Researcher: The target is the sugar-specific transcriptional regulator TrmB from Halohasta, possibly just one domain of it, and the design is a 93-residue minibinder.

Target sequence: MSNPPTESASDQYGPADPESVSVPAELSSDGTKLVYLYLRVSGESTLNELNQSLEMKSISLLPILNTLMTKDLVDRDGNSYLPTAA

Starting design: DEEEEEDEDEEELERKILRYIRVLFKIMKKAMKKGGSSAGELIRQAFDLMDDLIEDLPGKMRKIMKKALKAAKRDGDEEAIKKFLKAYRKAVQ

Predicted starting complex, target first:
Amino acid sequence: MSNPPTESASDQYGPADPESVSVPAELSSDGTKLVYLYLRVSGESTLNELNQSLEMKSISLLPILNTLMTKDLVDRDGNSYLPTAA
Amino acid sequence: DEEEEEDEDEEELERKILRYIRVLFKIMKKAMKKGGSSAGELIRQAFDLMDDLIEDLPGKMRKIMKKALKAAKRDGDEEAIKKFLKAYRKAVQ
Repeated sequence: MSNPPTESASDQYGPADPESVSVPAELSSDGTKLVYLYLRVSGESTLNELNQSLEMKSISLLPILNTLMTKDLVDRDGNSYLPTAA
Repeated sequence: DEEEEEDEDEEELERKILRYIRVLFKIMKKAMKKGGSSAGELIRQAFDLMDDLIEDLPGKMRKIMKKALKAAKRDGDEEAIKKFLKAYRKAVQ
């Protein structure tokens, strides 16, 4: 028993997140799917190309792209984004 | 002469959903033009996303577009996409 592996896992399970209701999860998920599908079809795209093709402003696109990168579905290469090789 | 009176939040959400659907048309057409073994899967996923988006539309528009989407998913080709685009334009009017 060199270390206590379980304490950190249980202490943050309190009230889930009272603010999750304020975010329309369906729309956020739909935007994520939209951007992902575009990249799967079109391949490597710059932020500017995504802005114009998806008719989305960067303030909306950047959080979506970050979510996709966190999920390992999209990679960033400089100023371009591309689907992760599967 | 009567002016339309509508809730701004619902109208703004409706516009966003319709924009996403329009972009999905572009994606589906590009996938069909590109072809390949994954094109069918990508088109199917686009139809599924359209189905999800349509659920958030107001009642009358939702009914029109769900009926058109069901028909489009059955055919799954360029004609189906054109039929859905026609229903989209009707719903926007």

How does the binder sit?

Modeller: All structures and binding effects here are computed estimates that would need confirming by experiment. The binder's first two helices lie against a helical face of the target. From helix 1, Y20, V23 and L24 gather around target L34, I27 meets target Y38 and V41, and R22 and K26 form salt bridges with target E55. From helix 2, L42 rests on target R40 and V41, while L49, D52 and L53 lie by target D30.

Researcher: The first round changes the binder from D to H at position 52 and L to K at position 85. What happens?

Modeller: The pair is predicted to strengthen binding and becomes the working design. Binder D52 pairs with target K33 but also sits near the like-charged target D30. Histidine gives up the salt bridge and only grazes D30, so relief of repulsion may explain the gain. Position 85 has no lasting target contact, though its contribution cannot be separated out.

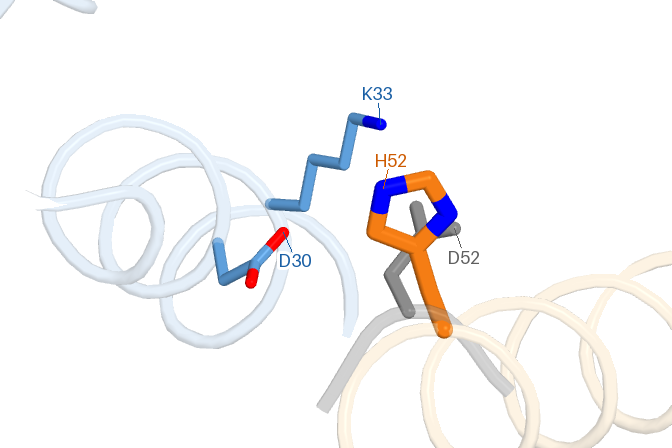
Binder D to H at position 52 beside target D30 and K33, with the old side chain gray, the new one orange and target residues blue. Here and below, any dashes link polar atoms that lie close in one sampled model; the text follows the consensus of the predictions, so the two can differ.

Researcher: What about Y to R at position 20, L to E at 42 and L to R at 49?

Modeller: That is a predicted loss, so the working design stays. Binder Y20 covers target D30, G31, L34 and M56, whereas arginine keeps only L34. Binder E42 loses target R40, and R49 pairs with target D30 but approaches the positive K33. Charges probably replace this packing poorly.

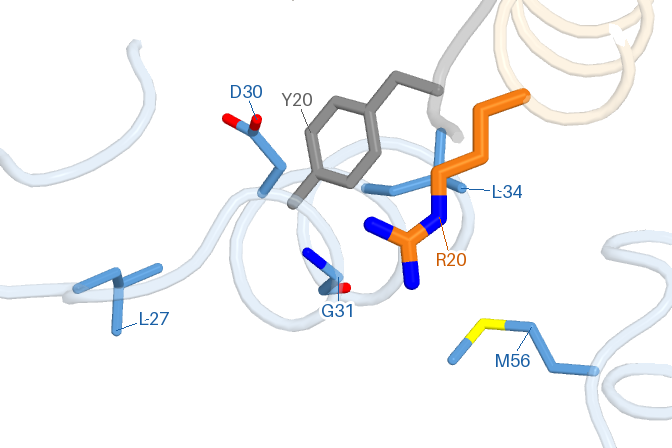
Binder Y to R at position 20, with target L27, D30, G31, L34 and M56.

Researcher: And A to F at position 31, with L to Q at 53?

Modeller: These are predicted to weaken binding greatly and are dropped. In the working design, binder A31 just brushes target V41 and L53 lies against target D30. The variant has no reliable pose, so contacts cannot explain the result.

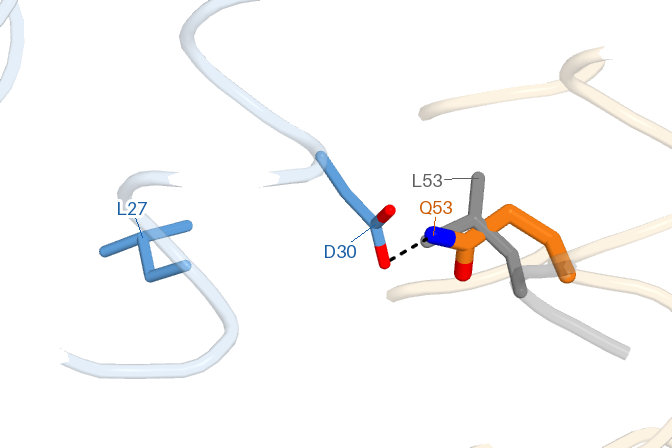
Binder L to Q at position 53, with target L27 and D30.

Researcher: How do L to Y at position 24 and L to Q at 42 fare?

Modeller: They bring a large predicted loss and are not kept. Binder Y24 lacks the leucine's contact with target L34, and Q42 keeps target V41 but loses R40. The pose shifts, and binder Y20 leaves target G31 and M56. Both leucines may help seat the helices.

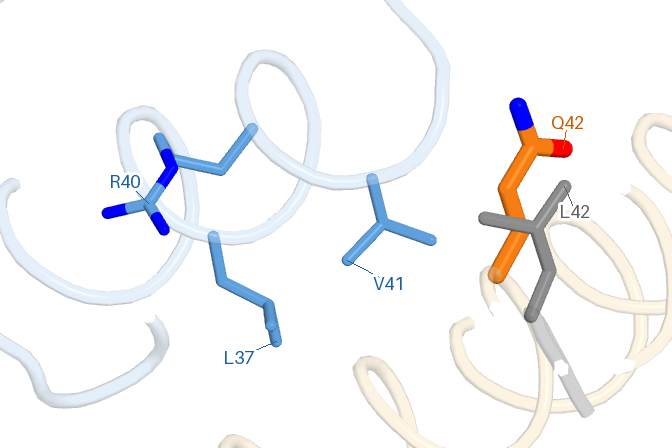
Binder L to Q at position 42, with target L37, R40 and V41.

Researcher: Next is L to I at position 24, A to L at 31 and L to F at 49.

Modeller: The set is predicted to be harmful and is discarded. Binder I24 still meets target L34, F49 still covers target D30, K33 and L34, and L31 now leans on target V41. Some contacts elsewhere rearrange, but none clearly explains the loss.

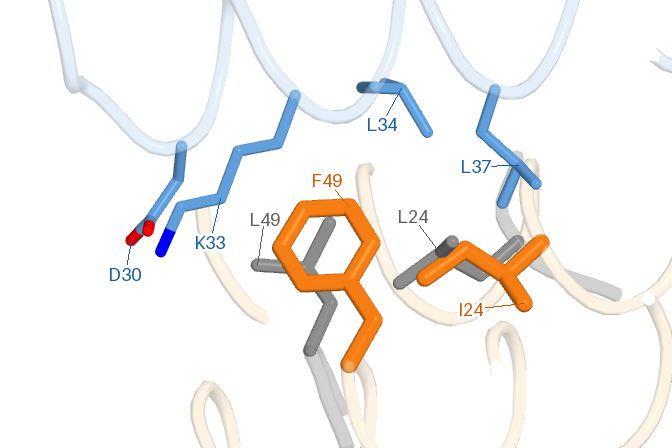
Binder L to F at position 49 and L to I at 24, with target D30, K33, L34 and L37.

Researcher: What follows from K to L at position 16, Y to T at 20 and S to G at 38?

Modeller: A predicted loss, leaving the working design as it is. Binder L16 picks up target L27, but the small T20 retains only target L34 from the tyrosine's broad footprint. That lost coverage is a plausible cause, although glycine at binder position 38, which makes no lasting contact, could also loosen helix 2.

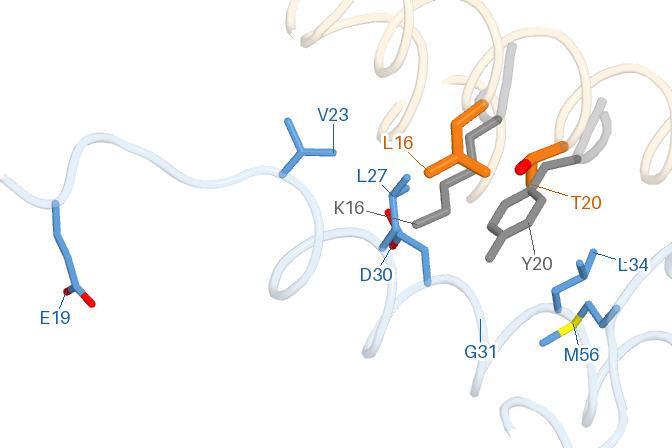
Binder Y to T at position 20 and K to L at 16, with target E19, V23, L27, D30, G31, L34 and M56.

Researcher: And K to A at position 16, Y to M at 20 and I to L at 27?

Modeller: Predicted binding is about the same, and the set is not adopted. Binder M20 keeps target L34 and trades the tyrosine's other partners for target V23 and L27, while A16 reaches target P24. Binder L27 still covers target L37, Y38 and V41. A long nonpolar side chain at 20 may offer alternative packing that arginine and threonine do not.

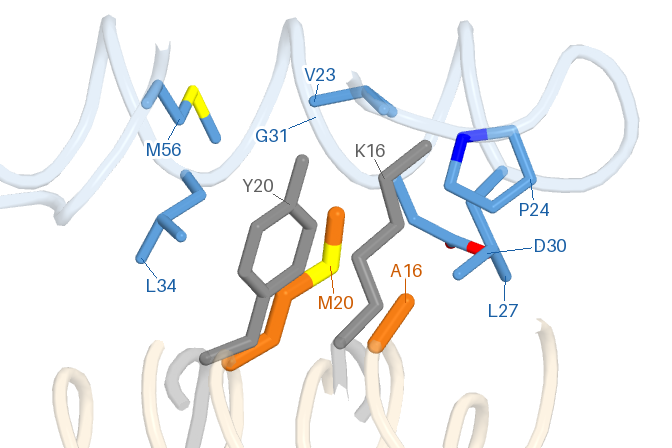
Binder Y to M at position 20 and K to A at 16, with target V23, P24, L27, D30, G31, L34 and M56.

Researcher: How about R to K at position 22, F to L at 47 and A to P at 68?

Modeller: Together they are predicted to be helpful, and this becomes the working design. Binder K22 preserves the arginine's salt bridge to target E55, while positions 47 and 68 stay clear of the target. No new contact accounts for the gain; an effect on the binder's own fold is possible.

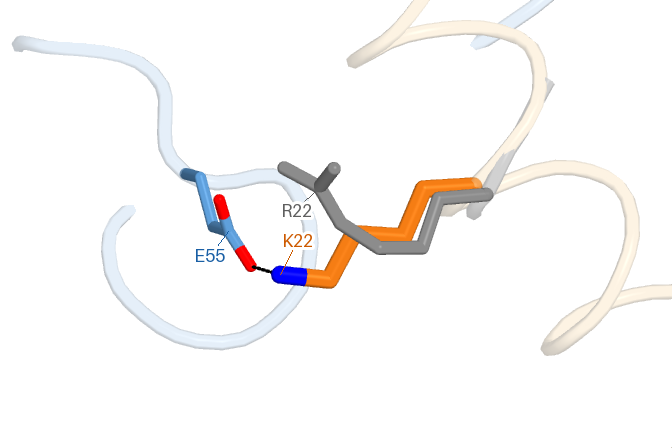
Binder R to K at position 22 beside target E55, with the old binder overlaid on the new pose.

Researcher: What do I to V at position 27 and L to W at 53 do?

Modeller: They are predicted to weaken binding sharply and are left behind. Binder V27 keeps the isoleucine's partners. W53 adds a hydrogen bond to target D30 and packing on L34, but binder L49 loses D30. The large ring may crowd its neighbour, or the shorter valine may fill its space less well.

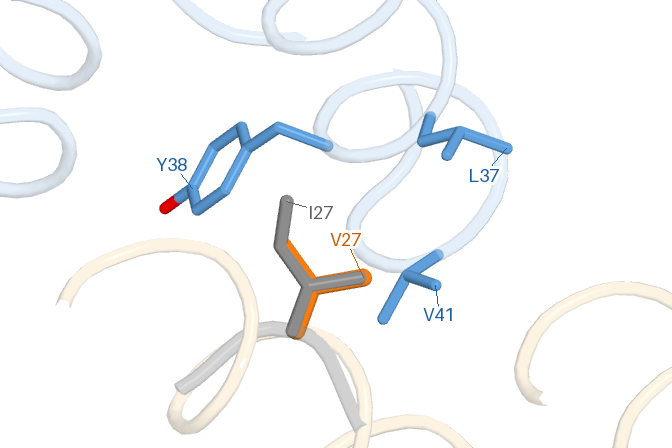
Binder I to V at position 27, with target L37, Y38 and V41 and the old binder overlaid on the new pose.

Researcher: Then L to D at position 13, I to L at 27 and E to N at 55?

Modeller: These are predicted to be harmless but no better, so the working design stands. Binder positions 13 and 55 have no lasting contact before or after, and L27 meets the same target L37, Y38 and V41. Binder K26 loses its salt bridge to target E55 without evident cost.

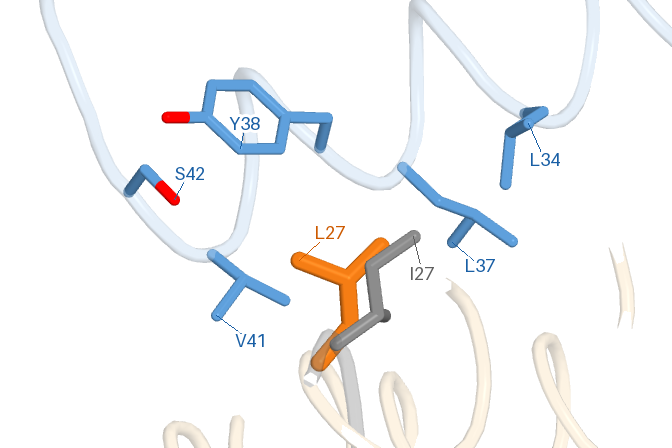
Binder I to L at position 27, with target L34, L37, Y38, V41 and S42.

Researcher: And I to L at position 27 with only E to D at 4?

Modeller: No real change is predicted, and neither is retained. Binder position 4 is in a loop that stays off the target, which suggests leucine and isoleucine serve equally on the target's L37, Y38 and V41 patch. The binder's K26 salt bridge again disappears.

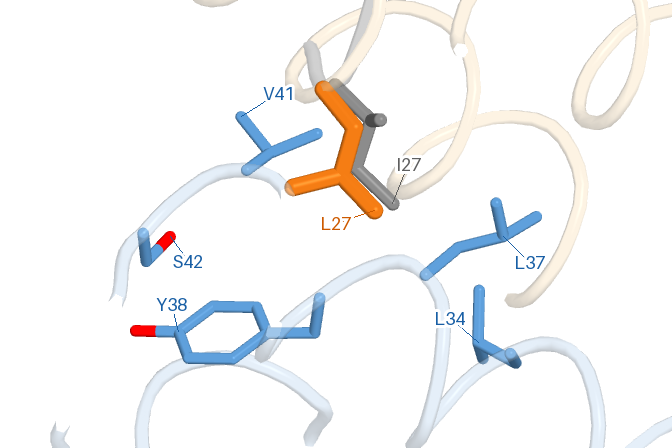
Binder I to L at position 27, with target L34, L37, Y38, V41 and S42 and the old binder overlaid on the new pose.

Researcher: What of R to L at position 19, K to L at 26 and A to P at 31?

Modeller: The predicted loss is large, so they are dropped. Binder L19 still touches target E55 but cannot make the arginine's hydrogen bond to its backbone, and L26 cannot form the salt bridge. Proline may distort helix 1, which would fit binder K34 losing its hydrogen bond to the target V41 backbone.

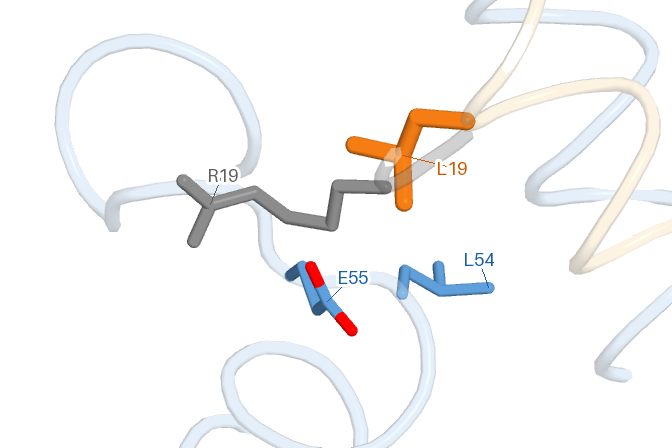
Binder R to L at position 19, with target L54 and E55.

Researcher: Next come I to R at position 17 and Q to M at 45.

Modeller: They leave predicted binding much as it is and are not carried forward. Binder position 17 makes no lasting contact either way. M45 keeps the glutamine's contact with target L37 and adds Y36, so extra packing need not bring a gain.

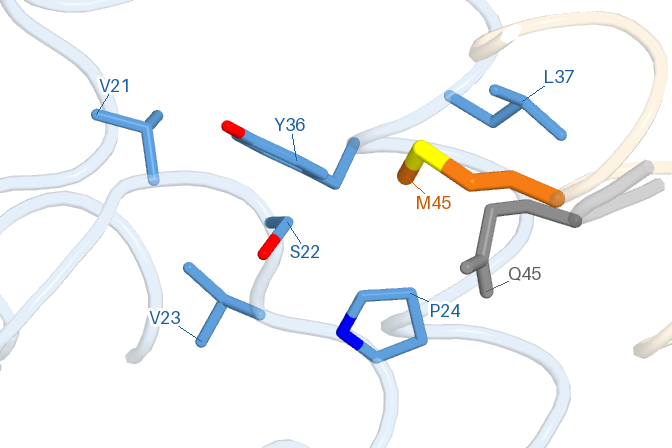
Binder Q to M at position 45, with target V21, S22, V23, P24, Y36 and L37.

Researcher: What about A to L at position 31 and A to E at 71?

Modeller: The pair is predicted to be harmful and is set aside. Binder L31 presses on target V41 where alanine only brushes it, and binder I27 loses target L37. Added bulk may displace that neighbouring packing, though binder E71, off the interface, could affect the fold.

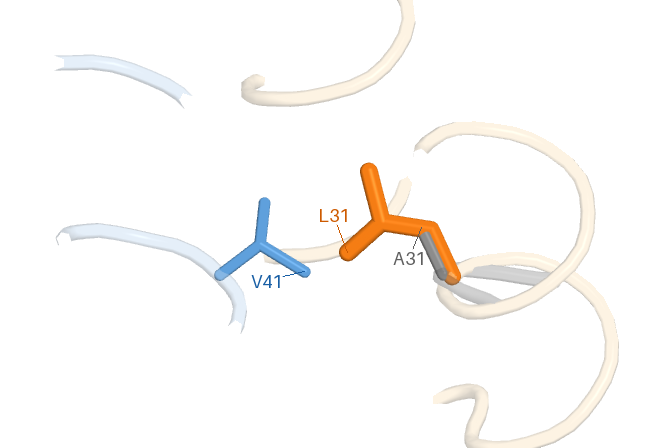
Binder A to L at position 31 beside target V41, with the old binder overlaid on the new pose.

Researcher: And K to N at position 22, with L to K at 53?

Modeller: They are predicted to weaken binding, so the working design holds. Binder N22 loses the salt bridge to target E55. K53 gains one to target D30, but binder L49 leaves D30 and Y20 leaves target G31. The new charge pair apparently does not repay these losses.

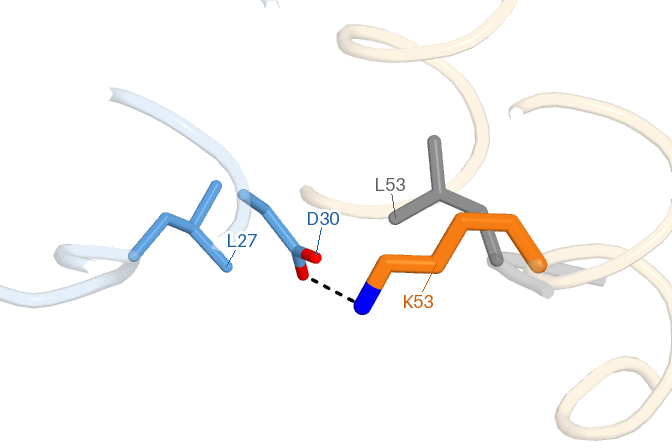
Binder L to K at position 53, with target L27 and D30.

Researcher: How do A to F at position 31 and K to L at 34 turn out?

Modeller: A large predicted loss rules them out. Binder F31 leans on target V41, while L34 gives up the lysine's hydrogen bond to that residue's backbone, which a leucine side chain cannot make. The missing bond, the added bulk or both could be responsible.

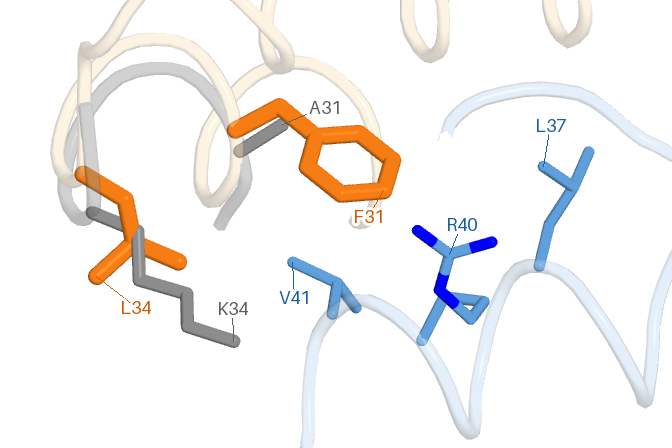
Binder A to F at position 31 and K to L at 34, with target L37, R40 and V41.

Researcher: What happens with K to M at position 22, E to W at 41 and L to R at 42?

Modeller: They are predicted to be very harmful and are not kept. The binder takes a different pose. Its M22 touches target E55 without a salt bridge, and its W41 finds no lasting partner. Binder R42 swaps packing on target R40 and V41 for a hydrogen bond to the V41 backbone. Every polar replacement at 42 accompanies a loss, suggesting that nonpolar packing matters there.

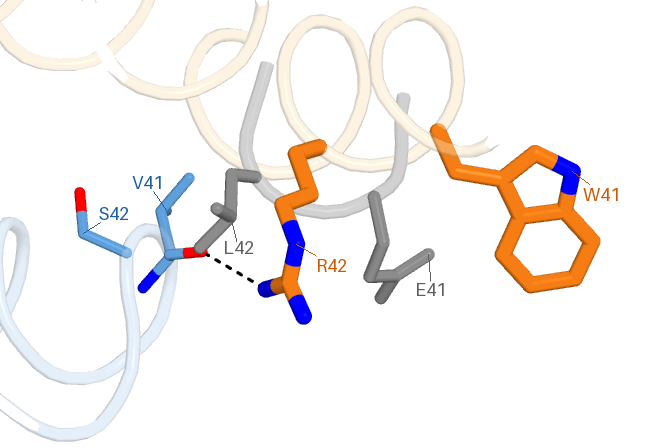
Binder L to R at position 42 and E to W at 41, with target V41 and S42 and the old binder overlaid on the new pose.

Researcher: And E to D at position 2, with S to E at 38?

Modeller: The predicted effect is neutral, and the working design is unchanged. Binder position 2 stays off the target. E38 turns serine's faint contact with target R40 into a salt bridge, perhaps worth little because water competes for charges at the interface edge.

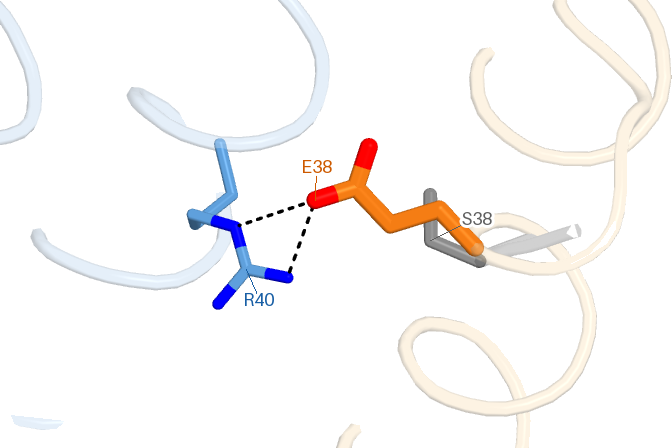
Binder S to E at position 38, with target R40.

Researcher: What about K to E at position 22, K to E at 34 and Q to V at 45?

Modeller: These are predicted to weaken binding greatly and are discarded. Binder positions 22 and 26 both lose their salt bridges to target E55, although R19 gains one. Binder E34 cannot donate the hydrogen bond to the target V41 backbone, while V45 still meets target L37. The charge reversals are the likelier cause.

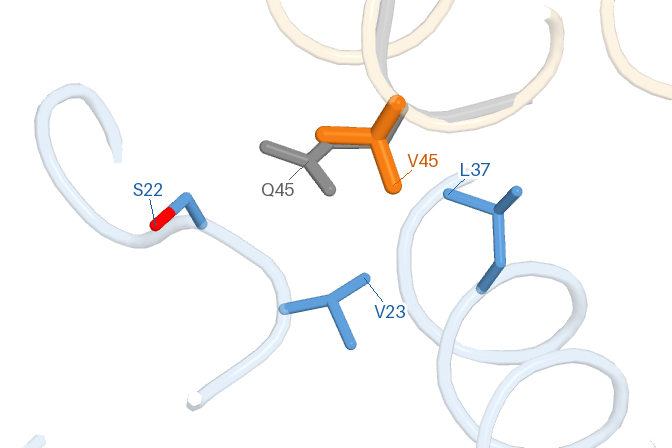
Binder Q to V at position 45, with target S22, V23 and L37 and the old binder overlaid on the new pose.

Researcher: Which design comes out best overall?

Modeller: The working design from round eight, which is predicted to bind more strongly than the start. It carries D to H at position 52, L to K at 85, R to K at 22, F to L at 47 and A to P at 68. Its interface is confidently modelled, with binder H52 now hydrogen-bonded to target D30.

Final design: DEEEEEDEDEEELERKILRYIKVLFKIMKKAMKKGGSSAGELIRQALDLMDHLIEDLPGKMRKIMKKPLKAAKRDGDEEAIKKFKKAYRKAVQ

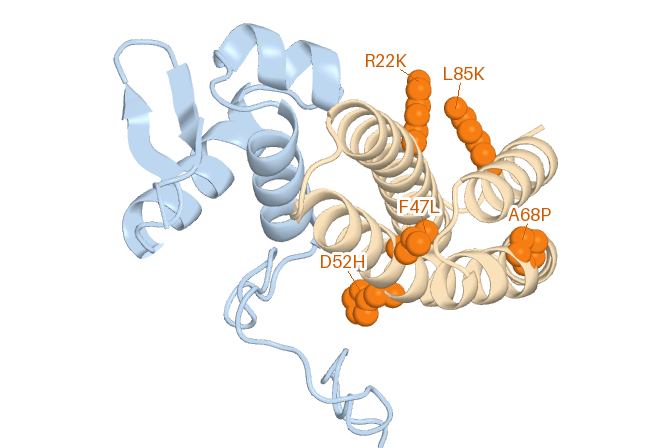
The whole final complex, with the target pale blue, the binder pale orange and side chains that differ from the start as orange spheres.

Researcher: So what does this target want from a binder?

Modeller: Substitutions come in groups, so each preference is an inference. The predictions favor a nonpolar centre over target L34, L37, Y38 and V41, supplied by binder V23, isoleucine or leucine at 27, and leucines at 24, 42 and 49. Binder position 20 suits tyrosine, or possibly methionine. Beside target D30, they favor leucine at binder position 53 and histidine over aspartate at 52.

At the edges, they favor positive binder residues at 19 and 22 facing target E55, and lysine at 34 reaching the target V41 backbone. The salt bridge from binder K26 appears dispensable. They disfavor bulk or proline at binder position 31, polar or charged replacements for the interface leucines, and acidic residues in place of binder K22 and K34.